# Minibinder changes against the DUF3263 domain-containing protein of Galactobacter caseinivorans

The target is a DUF3263 domain-containing protein from Galactobacter caseinivorans, and the binder is an 87-residue minibinder.

Target sequence: MGGGADVDEPVESEAKGPLKAGLSALDQAMLDLEARSSQRPGAKQETIRSTLHMTSAQFYQRLNALIDTEAALAYAPMLVRRLRASREGRLRVPGRPTSG

Starting binder sequence: SEELRKEIREFYEKVIKEYKKVEEEDDLDDDDLLQIRMQLYAAIQFLEDYLNDPDFKSSPDEELIKMYEELMTAYNDVNRRLRRRAQ

The predicted pose of the binder on its target:
């Protein structure tokens, strides 16, 4: 009397399909980190180094390229629109940085 | 912290050095301007996180404020140049 033949062990077949185009896990982690509403610079720097394995300089360089992609917009639309608007706002209104 | 300040200073110096090369060269193309614009903006964002932290506001650092102002001036200059070339 065999029990439990219903193990859904999908053989994690290495299905030969293109991976879902778009955002890498690293890209998602970068957007998630930037979306946090309250971060101190020291804590943010440590998280970037320990979790993302990059310097803060590298993080911001990559982030600015990332927010111009459609995949990032689809993943985090409010964040990406806010970051794009903030960048655009500096072009139009010289002066004090706005929060946000 | 001192390590974070050192990282900011090093990034600022690298970006400004690259910007000054763009300022000196007569033979620029749009790719050069676009690349330096991206680096300038990244440095600005890094500094803004610093300058807006309450701990740093209670002990202001005039050197960082001056760095920020110089980066903003350079960023605006590069954007102005890109607009003129697009016309």
């Amino acid at each position: 009397m065999g029990g439990g033949a219903d193990v859904d062990e999908p053989v994690e077949s290495e299905a030969k399909g293109p991976l879902k185009a778009g955002l890498s896990a690293l890209d998602q982690a970068m957007l998630d980190l930037e979306a946090r509403s309250s971060q101190r610079p020291g804590a943010k720097q440590e998280t970037i180094r320990s979790t993302l394995h990059m310097t803060s300089a590298q993080f911001y360089q990559r982030l600015n390229a990332l927010i111009d992609t459609e995949a990032a917009l689809a993943y985090a639309p409010m964040l990406v629109r806010r970051l794009r608007a903030s960048r655009e706002g500096r072009l139009r209104v010289p002066g004090r940085p706005t929060s946000g | 912290s001192e390590e974070l300040r050192k990282e900011i200073r090093e990034f600022y110096e690298k970006v400004i050095k690259e910007y000054k090369k763009v300022e000196e060269e007569d033979d620029l193309d749009d790719d050069d301007l676009l690349q330096i614009r991206m680096q300038l903006y990244a440095a600005i964002q890094f500094l803004e996180d610093y300058l807006n932290d309450p701990d740093f506001k209670s002990s202001p650092d005039e050197e960082l404020i001056k760095m920020y102002e110089e980066l903003m001036t350079a960023y605006n200059d590069v954007n102005r140049r890109l607009r003129r070339r697009a016309q």

Structures and binding effects alike are computed predictions here; nothing was measured in a laboratory.

## 1. Q to M at position 45

The first change was made to the starting design, in the binder's helix 2. Q45 of the binder lay against the target's Y60 and hydrogen-bonded to the target's N64.

The variant was predicted to bind better and became the running best. M45 still lay against Y60 and now also reached L63 and N64, while the backbone of the binder's M38 gained a hydrogen bond to N64. The likely reason is that a flexible, nonpolar side chain suits a surface containing a tyrosine and a leucine, enough to make up for the lost side-chain hydrogen bond.

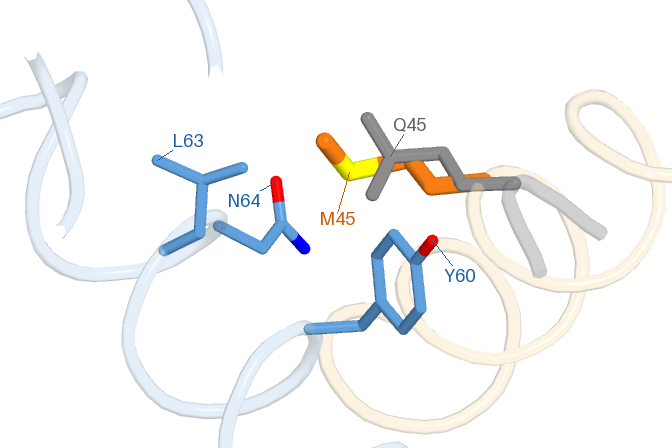
Close-up of Q to M at binder position 45, with the old side chain in gray, the new one in orange and target residues Y60, L63 and N64 in blue. The close-ups each come from a single predicted structure, whose polar contacts are dashed; the text counts only contacts that most of the models share.

## 2. A to D at position 42

This change was made in helix 2 of the running best, which now carried M45. The small A42 sat against the target's Y60 and Q61.

The variant ranked far lower, and the running best stayed as it was. The prediction no longer placed the binder reliably, so no new contacts can be read for D42. Aspartate adds both size and negative charge where alanine had neither, and either could be the problem; this variant alone can't separate them.

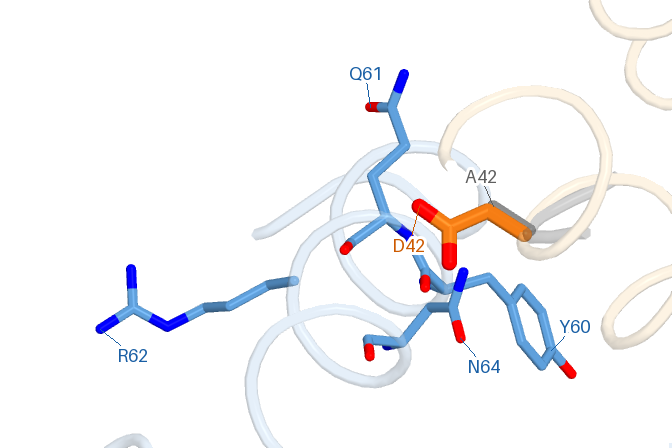
Close-up of A to D at binder position 42, with the variant laid onto the earlier design's pose and target residues Y60, Q61, R62 and N64 shown.

## 3. D to T at position 49

D49, also in helix 2, formed a salt bridge with the target's K44, and it both hydrogen-bonded to and lay against Y60.

The modelled interface came out about even with the running best, so the change was not carried forward. T49 kept only its contact with Y60, and elsewhere the binder's Q39 lost its hydrogen bond to the target's Q61. Losing a salt bridge at so little predicted cost suggests that it added little overall, perhaps because pairing charges means stripping water from both.

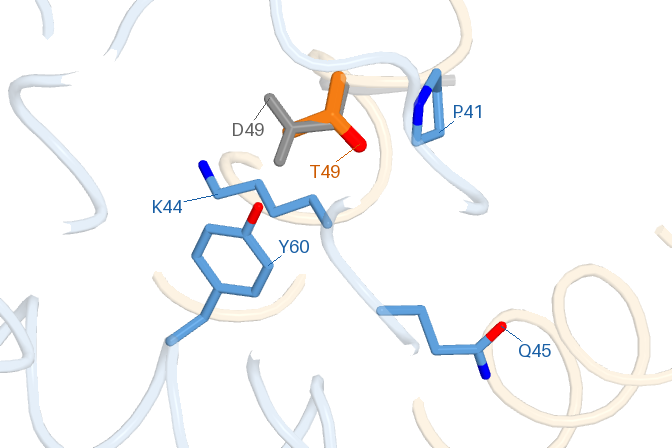
Close-up of D to T at binder position 49, with target residues P41, K44, Q45 and Y60 shown.

## 4. N to D at position 79

N79 is in helix 4, where it rested against the target's L91.

The variant was predicted to bind worse, and the running best was kept. D79 still touched L91, but the salt bridge between the binder's D55 and the target's R40 disappeared from the model. A full negative charge is a poorer neighbor for leucine than a neutral amide, which may explain part of the drop; the contacts don't settle how much came from the loss at D55.

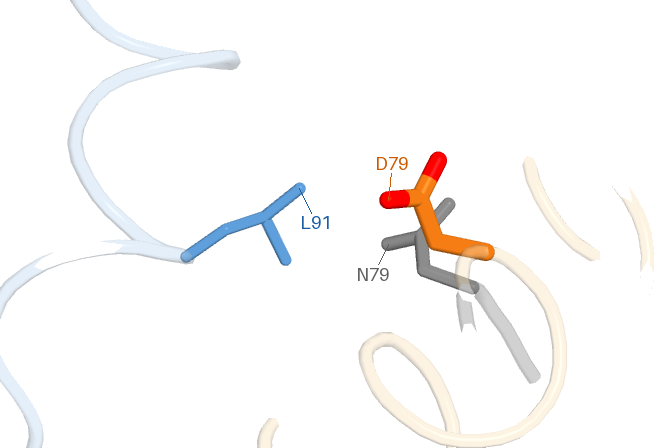
Close-up of N to D at binder position 79, with target residue L91 shown.

## 5. Y to L at position 41

In helix 2, Y41 lay against the target's N64, R87 and R90, and its side chain hydrogen-bonded to the backbone of R87.

This variant ranked far worse, so Y41 stayed. L41 touched the same three residues but had lost the hydrogen bond. The binder also shifted in its predicted pose, losing the hydrogen bond from Q39 to the target's Q61 and the contact of the binder's Y50 with P41. Leucine can't hydrogen-bond through its side chain, which probably makes it a poor match for a surface of asparagine and arginines.

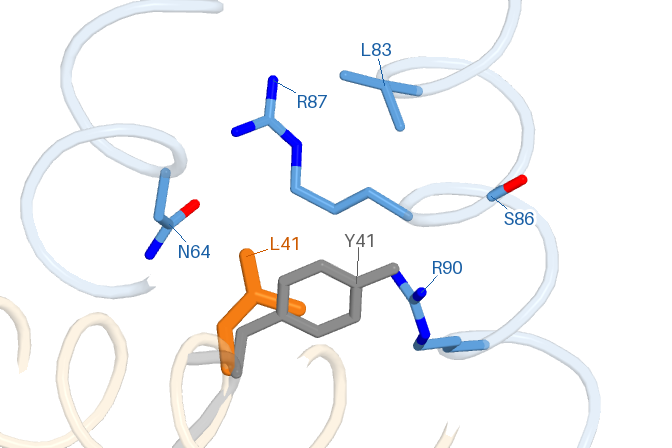
Close-up of Y to L at binder position 41, with target residues N64, L83, S86, R87 and R90 shown.

## 6. A to V at position 42

This change returned to A42, still in contact with the target's Y60 and Q61. Valine is larger than alanine but, unlike aspartate, uncharged.

The variant was predicted to bind far worse, and alanine was retained. Once more the model gave no dependable placement, so V42 has no contacts to interpret. Because a charged and an uncharged replacement both failed, the simplest inference is that there is little room here for anything bigger than alanine.

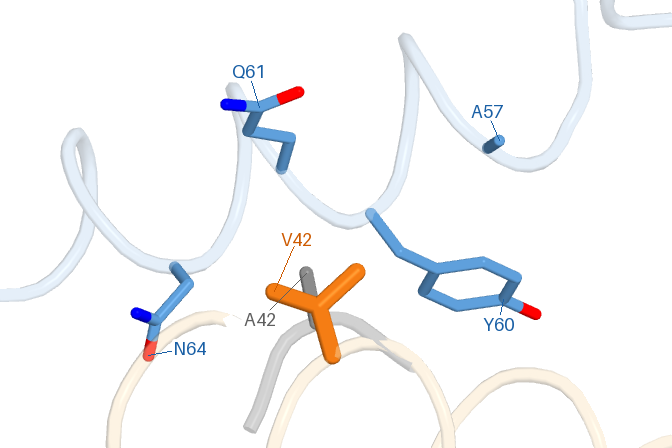
Close-up of A to V at binder position 42, with target residues A57, Y60, Q61 and N64 shown.

## 7. Y to E at position 41

Position 41 came up again, with Y41 still lying against the target's N64, R87 and R90 and hydrogen-bonded to the backbone of R87. This time the replacement was acidic.

The variant ranked better than the running best and replaced it, so later changes were made on a binder with both M45 and E41. E41 hydrogen-bonded to N64 and lay against R87. The binder's E7 gained a hydrogen bond to the target's S56 and its I44 a contact with R90, while M38 no longer lay against N64. A negative, polar side chain plausibly suits a neighborhood with two arginines, although no salt bridge was modelled for E41.

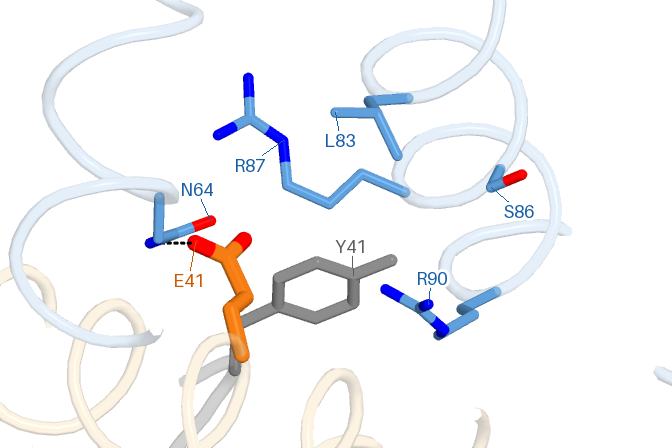
Close-up of Y to E at binder position 41, with target residues N64, L83, S86, R87 and R90 shown.

## 8. F to M at position 46

F46, in helix 2, lay against the target's S56 and Y60.

The predicted binding was practically unchanged, and F46 stayed in the running best. M46 touched the same two residues, and the binder's E7 picked up a contact with the target's Q45. Both side chains are large and nonpolar, which probably explains why one could stand in for the other.

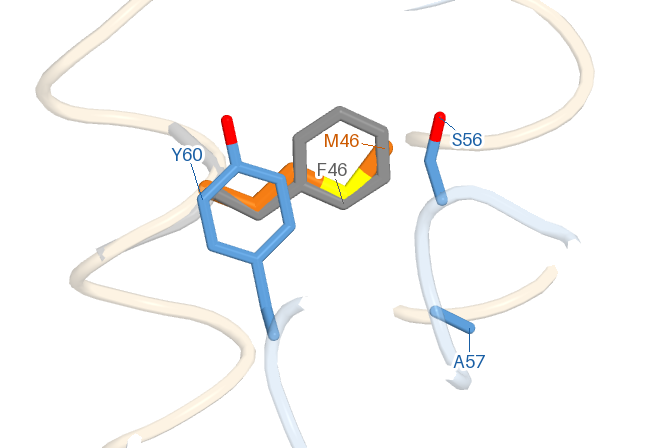
Close-up of F to M at binder position 46, with target residues S56, A57 and Y60 shown.

## 9. R to H at position 83

R83 sits in helix 4, where it made only a marginal contact with the target's L91.

The variant ranked level with the running best, which was left alone. H83 had no lasting contact with the target. With so little interaction to lose, a neutral result is unsurprising.

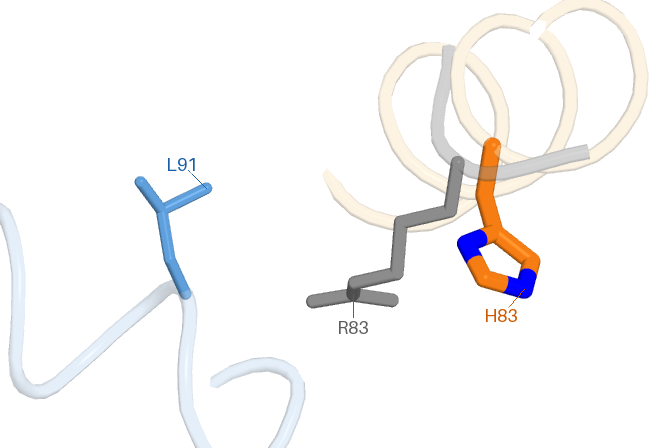
Close-up of R to H at binder position 83, with target residue L91 shown.

## 10. D to L at position 53

D53 lies in a loop of the binder and rested against the target's P41.

The modelled interface deteriorated sharply, and D53 was kept. L53 made no stable contact with the target, the whole pose shifted, and the hydrogen bond from the binder's E7 to the target's Q45 was lost. An exposed leucine may favor a different loop arrangement from an aspartate, but the contacts don't show why the effect was so large.

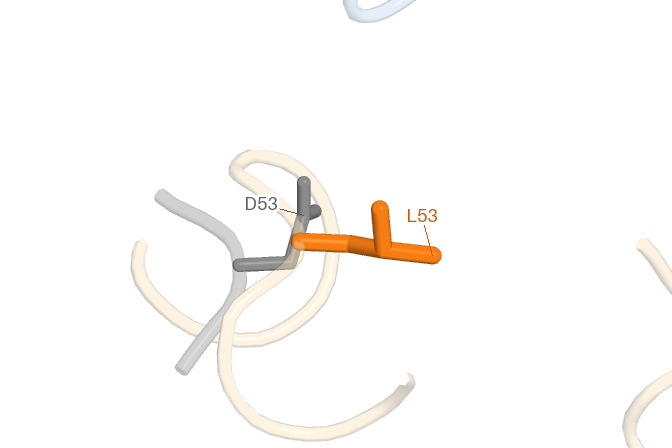
Close-up of D to L at binder position 53, with the old binder laid onto the new pose and no target residue close enough to be drawn.

## 11. D to E at position 55

D55, at helix 3, only just reached the target's R40 in the running best.

The variant was predicted to bind about as well as its parent, so the change was not adopted. E55 lay against R40 and formed a salt bridge with it. The longer acidic side chain probably reached the arginine more easily, yet the added charge pair brought no clear predicted gain.

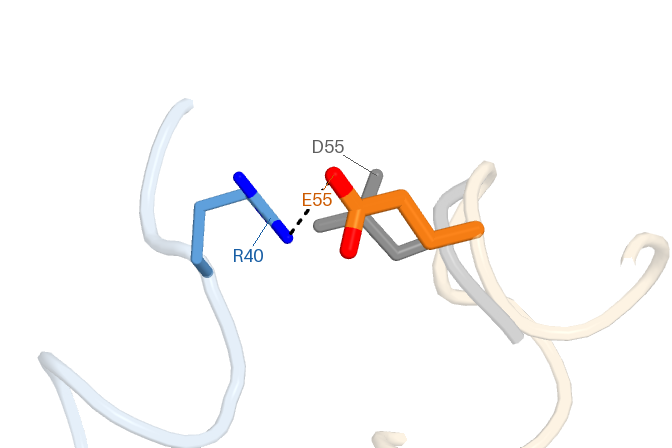
Close-up of D to E at binder position 55, with target residue R40 shown.

## 12. E to H at position 48

E48, in helix 2, lay against the target's R90 and formed a salt bridge with it.

The variant ranked far below the running best, and E48 was retained. The binder could not be placed with confidence, leaving no contacts to report for H48. Histidine cannot supply the negative charge that paired with the arginine, which is the likeliest reason.

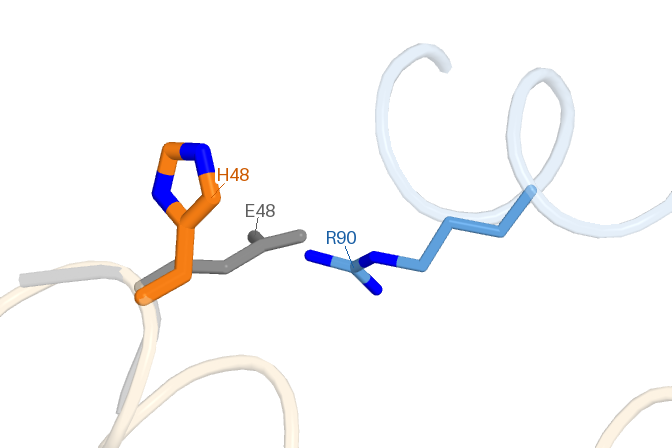
Close-up of E to H at binder position 48, with the variant laid onto the earlier design's pose and target residue R90 shown.

## 13. D to A at position 31

D31, in helix 2, had no stable contact with the target.

Predicted binding barely moved, and the running best stood. A31 made no stable contact either, so the flat result fits a position outside the interface.

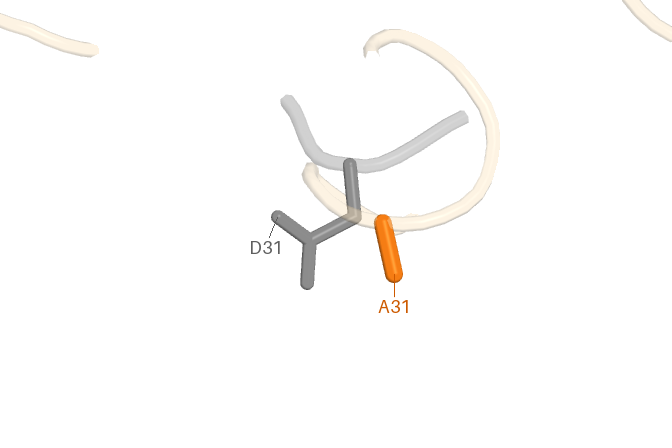
Close-up of D to A at binder position 31, with no target residue close enough to be drawn.

## 14. Y to L at position 75

Y75, in helix 4, lay against the target's L91 in the running best.

The variant ranked about the same, and Y75 was kept. L75 held the same contact. Leucine against leucine is a sound nonpolar match, so the aromatic ring was probably not essential.

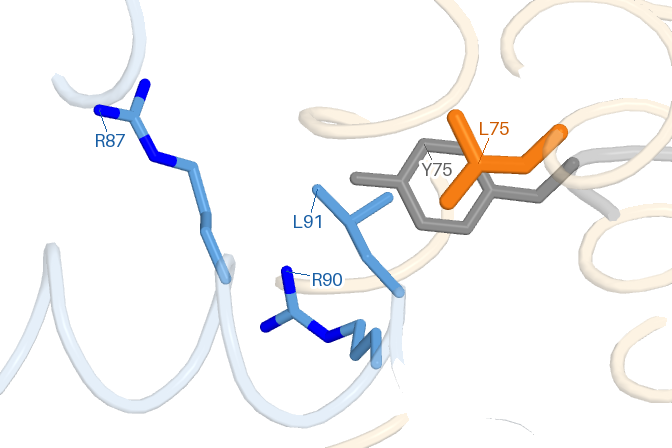
Close-up of Y to L at binder position 75, with target residues R87, R90 and L91 shown.

## 15. R to Q at position 37

R37, in helix 2, had no steady contact with the target.

The change left the predicted ranking essentially where it was and was not carried forward. Q37 made no steady contact either, so removing this positive charge seems to have mattered little.

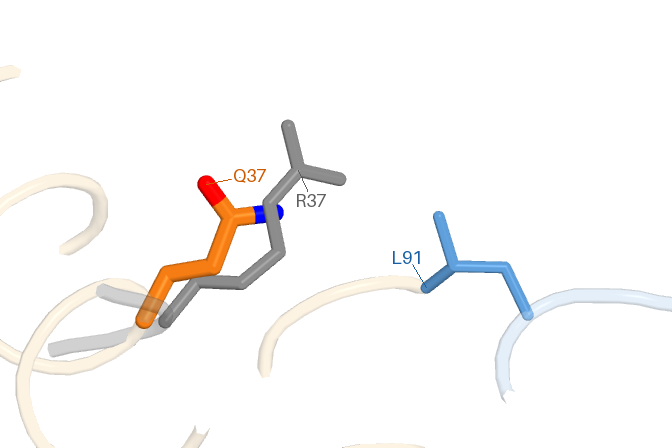
Close-up of R to Q at binder position 37, with target residue L91 shown.

## 16. E to G at position 3

E3, in helix 1, formed a salt bridge with the target's R49, and its backbone hydrogen-bonded to the target's Q45.

The variant was predicted to bind about equally well, and E3 stayed. G3 kept only a faint contact with Q45. Glycine has no side chain to pair with R49, so that salt bridge probably contributed little, perhaps because it lay near the binder's flexible end.

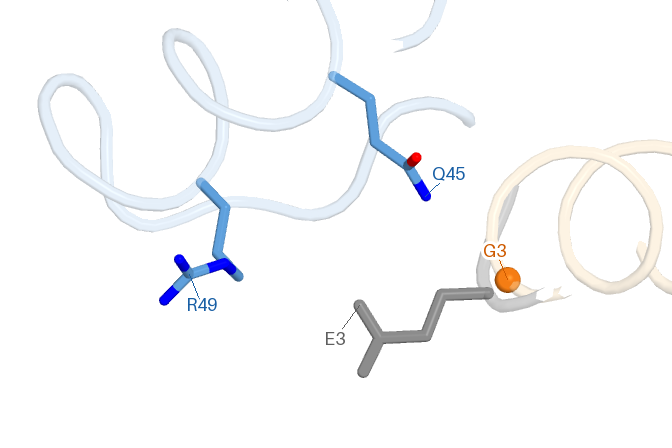
Close-up of E to G at binder position 3, with target residues Q45 and R49 shown.

## The overall best

The best design was the one reached with Y to E at position 41, on top of Q to M at position 45. With both changes it ranked far better than the starting design, and its interface was predicted with confidence.

Final binder sequence: SEELRKEIREFYEKVIKEYKKVEEEDDLDDDDLLQIRMQLEAAIMFLEDYLNDPDFKSSPDEELIKMYEELMTAYNDVNRRLRRRAQ

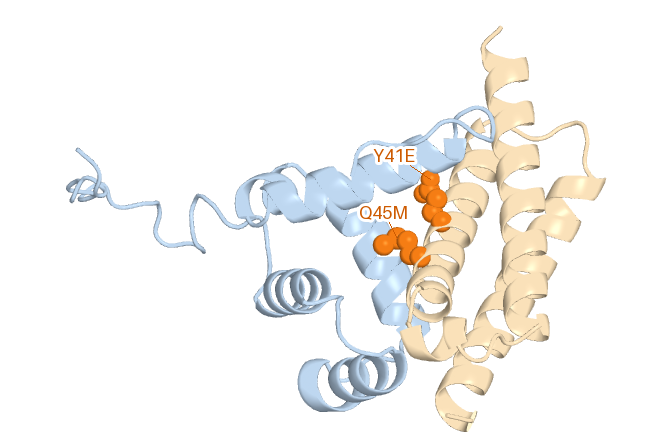
The whole final complex, with the target in pale blue, the binder in pale orange and the side chains that differ from the start as orange spheres.

## What this target wants from a binder

The predictions favor a binder whose helix 2 carries most of the interface. Position 45 should be nonpolar and flexible, as methionine is, to cover the target's Y60 and L63. Position 42 should stay as small as alanine, since both larger side chains tried there failed. Position 46 needs a large nonpolar side chain, and phenylalanine and methionine served about equally.

Near the target's R87 and R90, acidic side chains did well. Glutamate was the best of three residues tried at position 41, where leucine was much the worst, and E48 appears important for its pairing with R90. Not every charge pair was worth as much: those of D49 with K44 and E3 with R49 could be lost at little predicted cost, and a new one from position 55 to R40 brought no clear gain.

In helix 4, position 75 accepted either tyrosine or leucine against the target's L91, while position 79 did better with neutral asparagine than with aspartate. In the loop, D53 is best left alone, though the reason is unclear. The main things to avoid are bulk at position 42, a purely nonpolar side chain at 41, and loss of the negative charge at 48.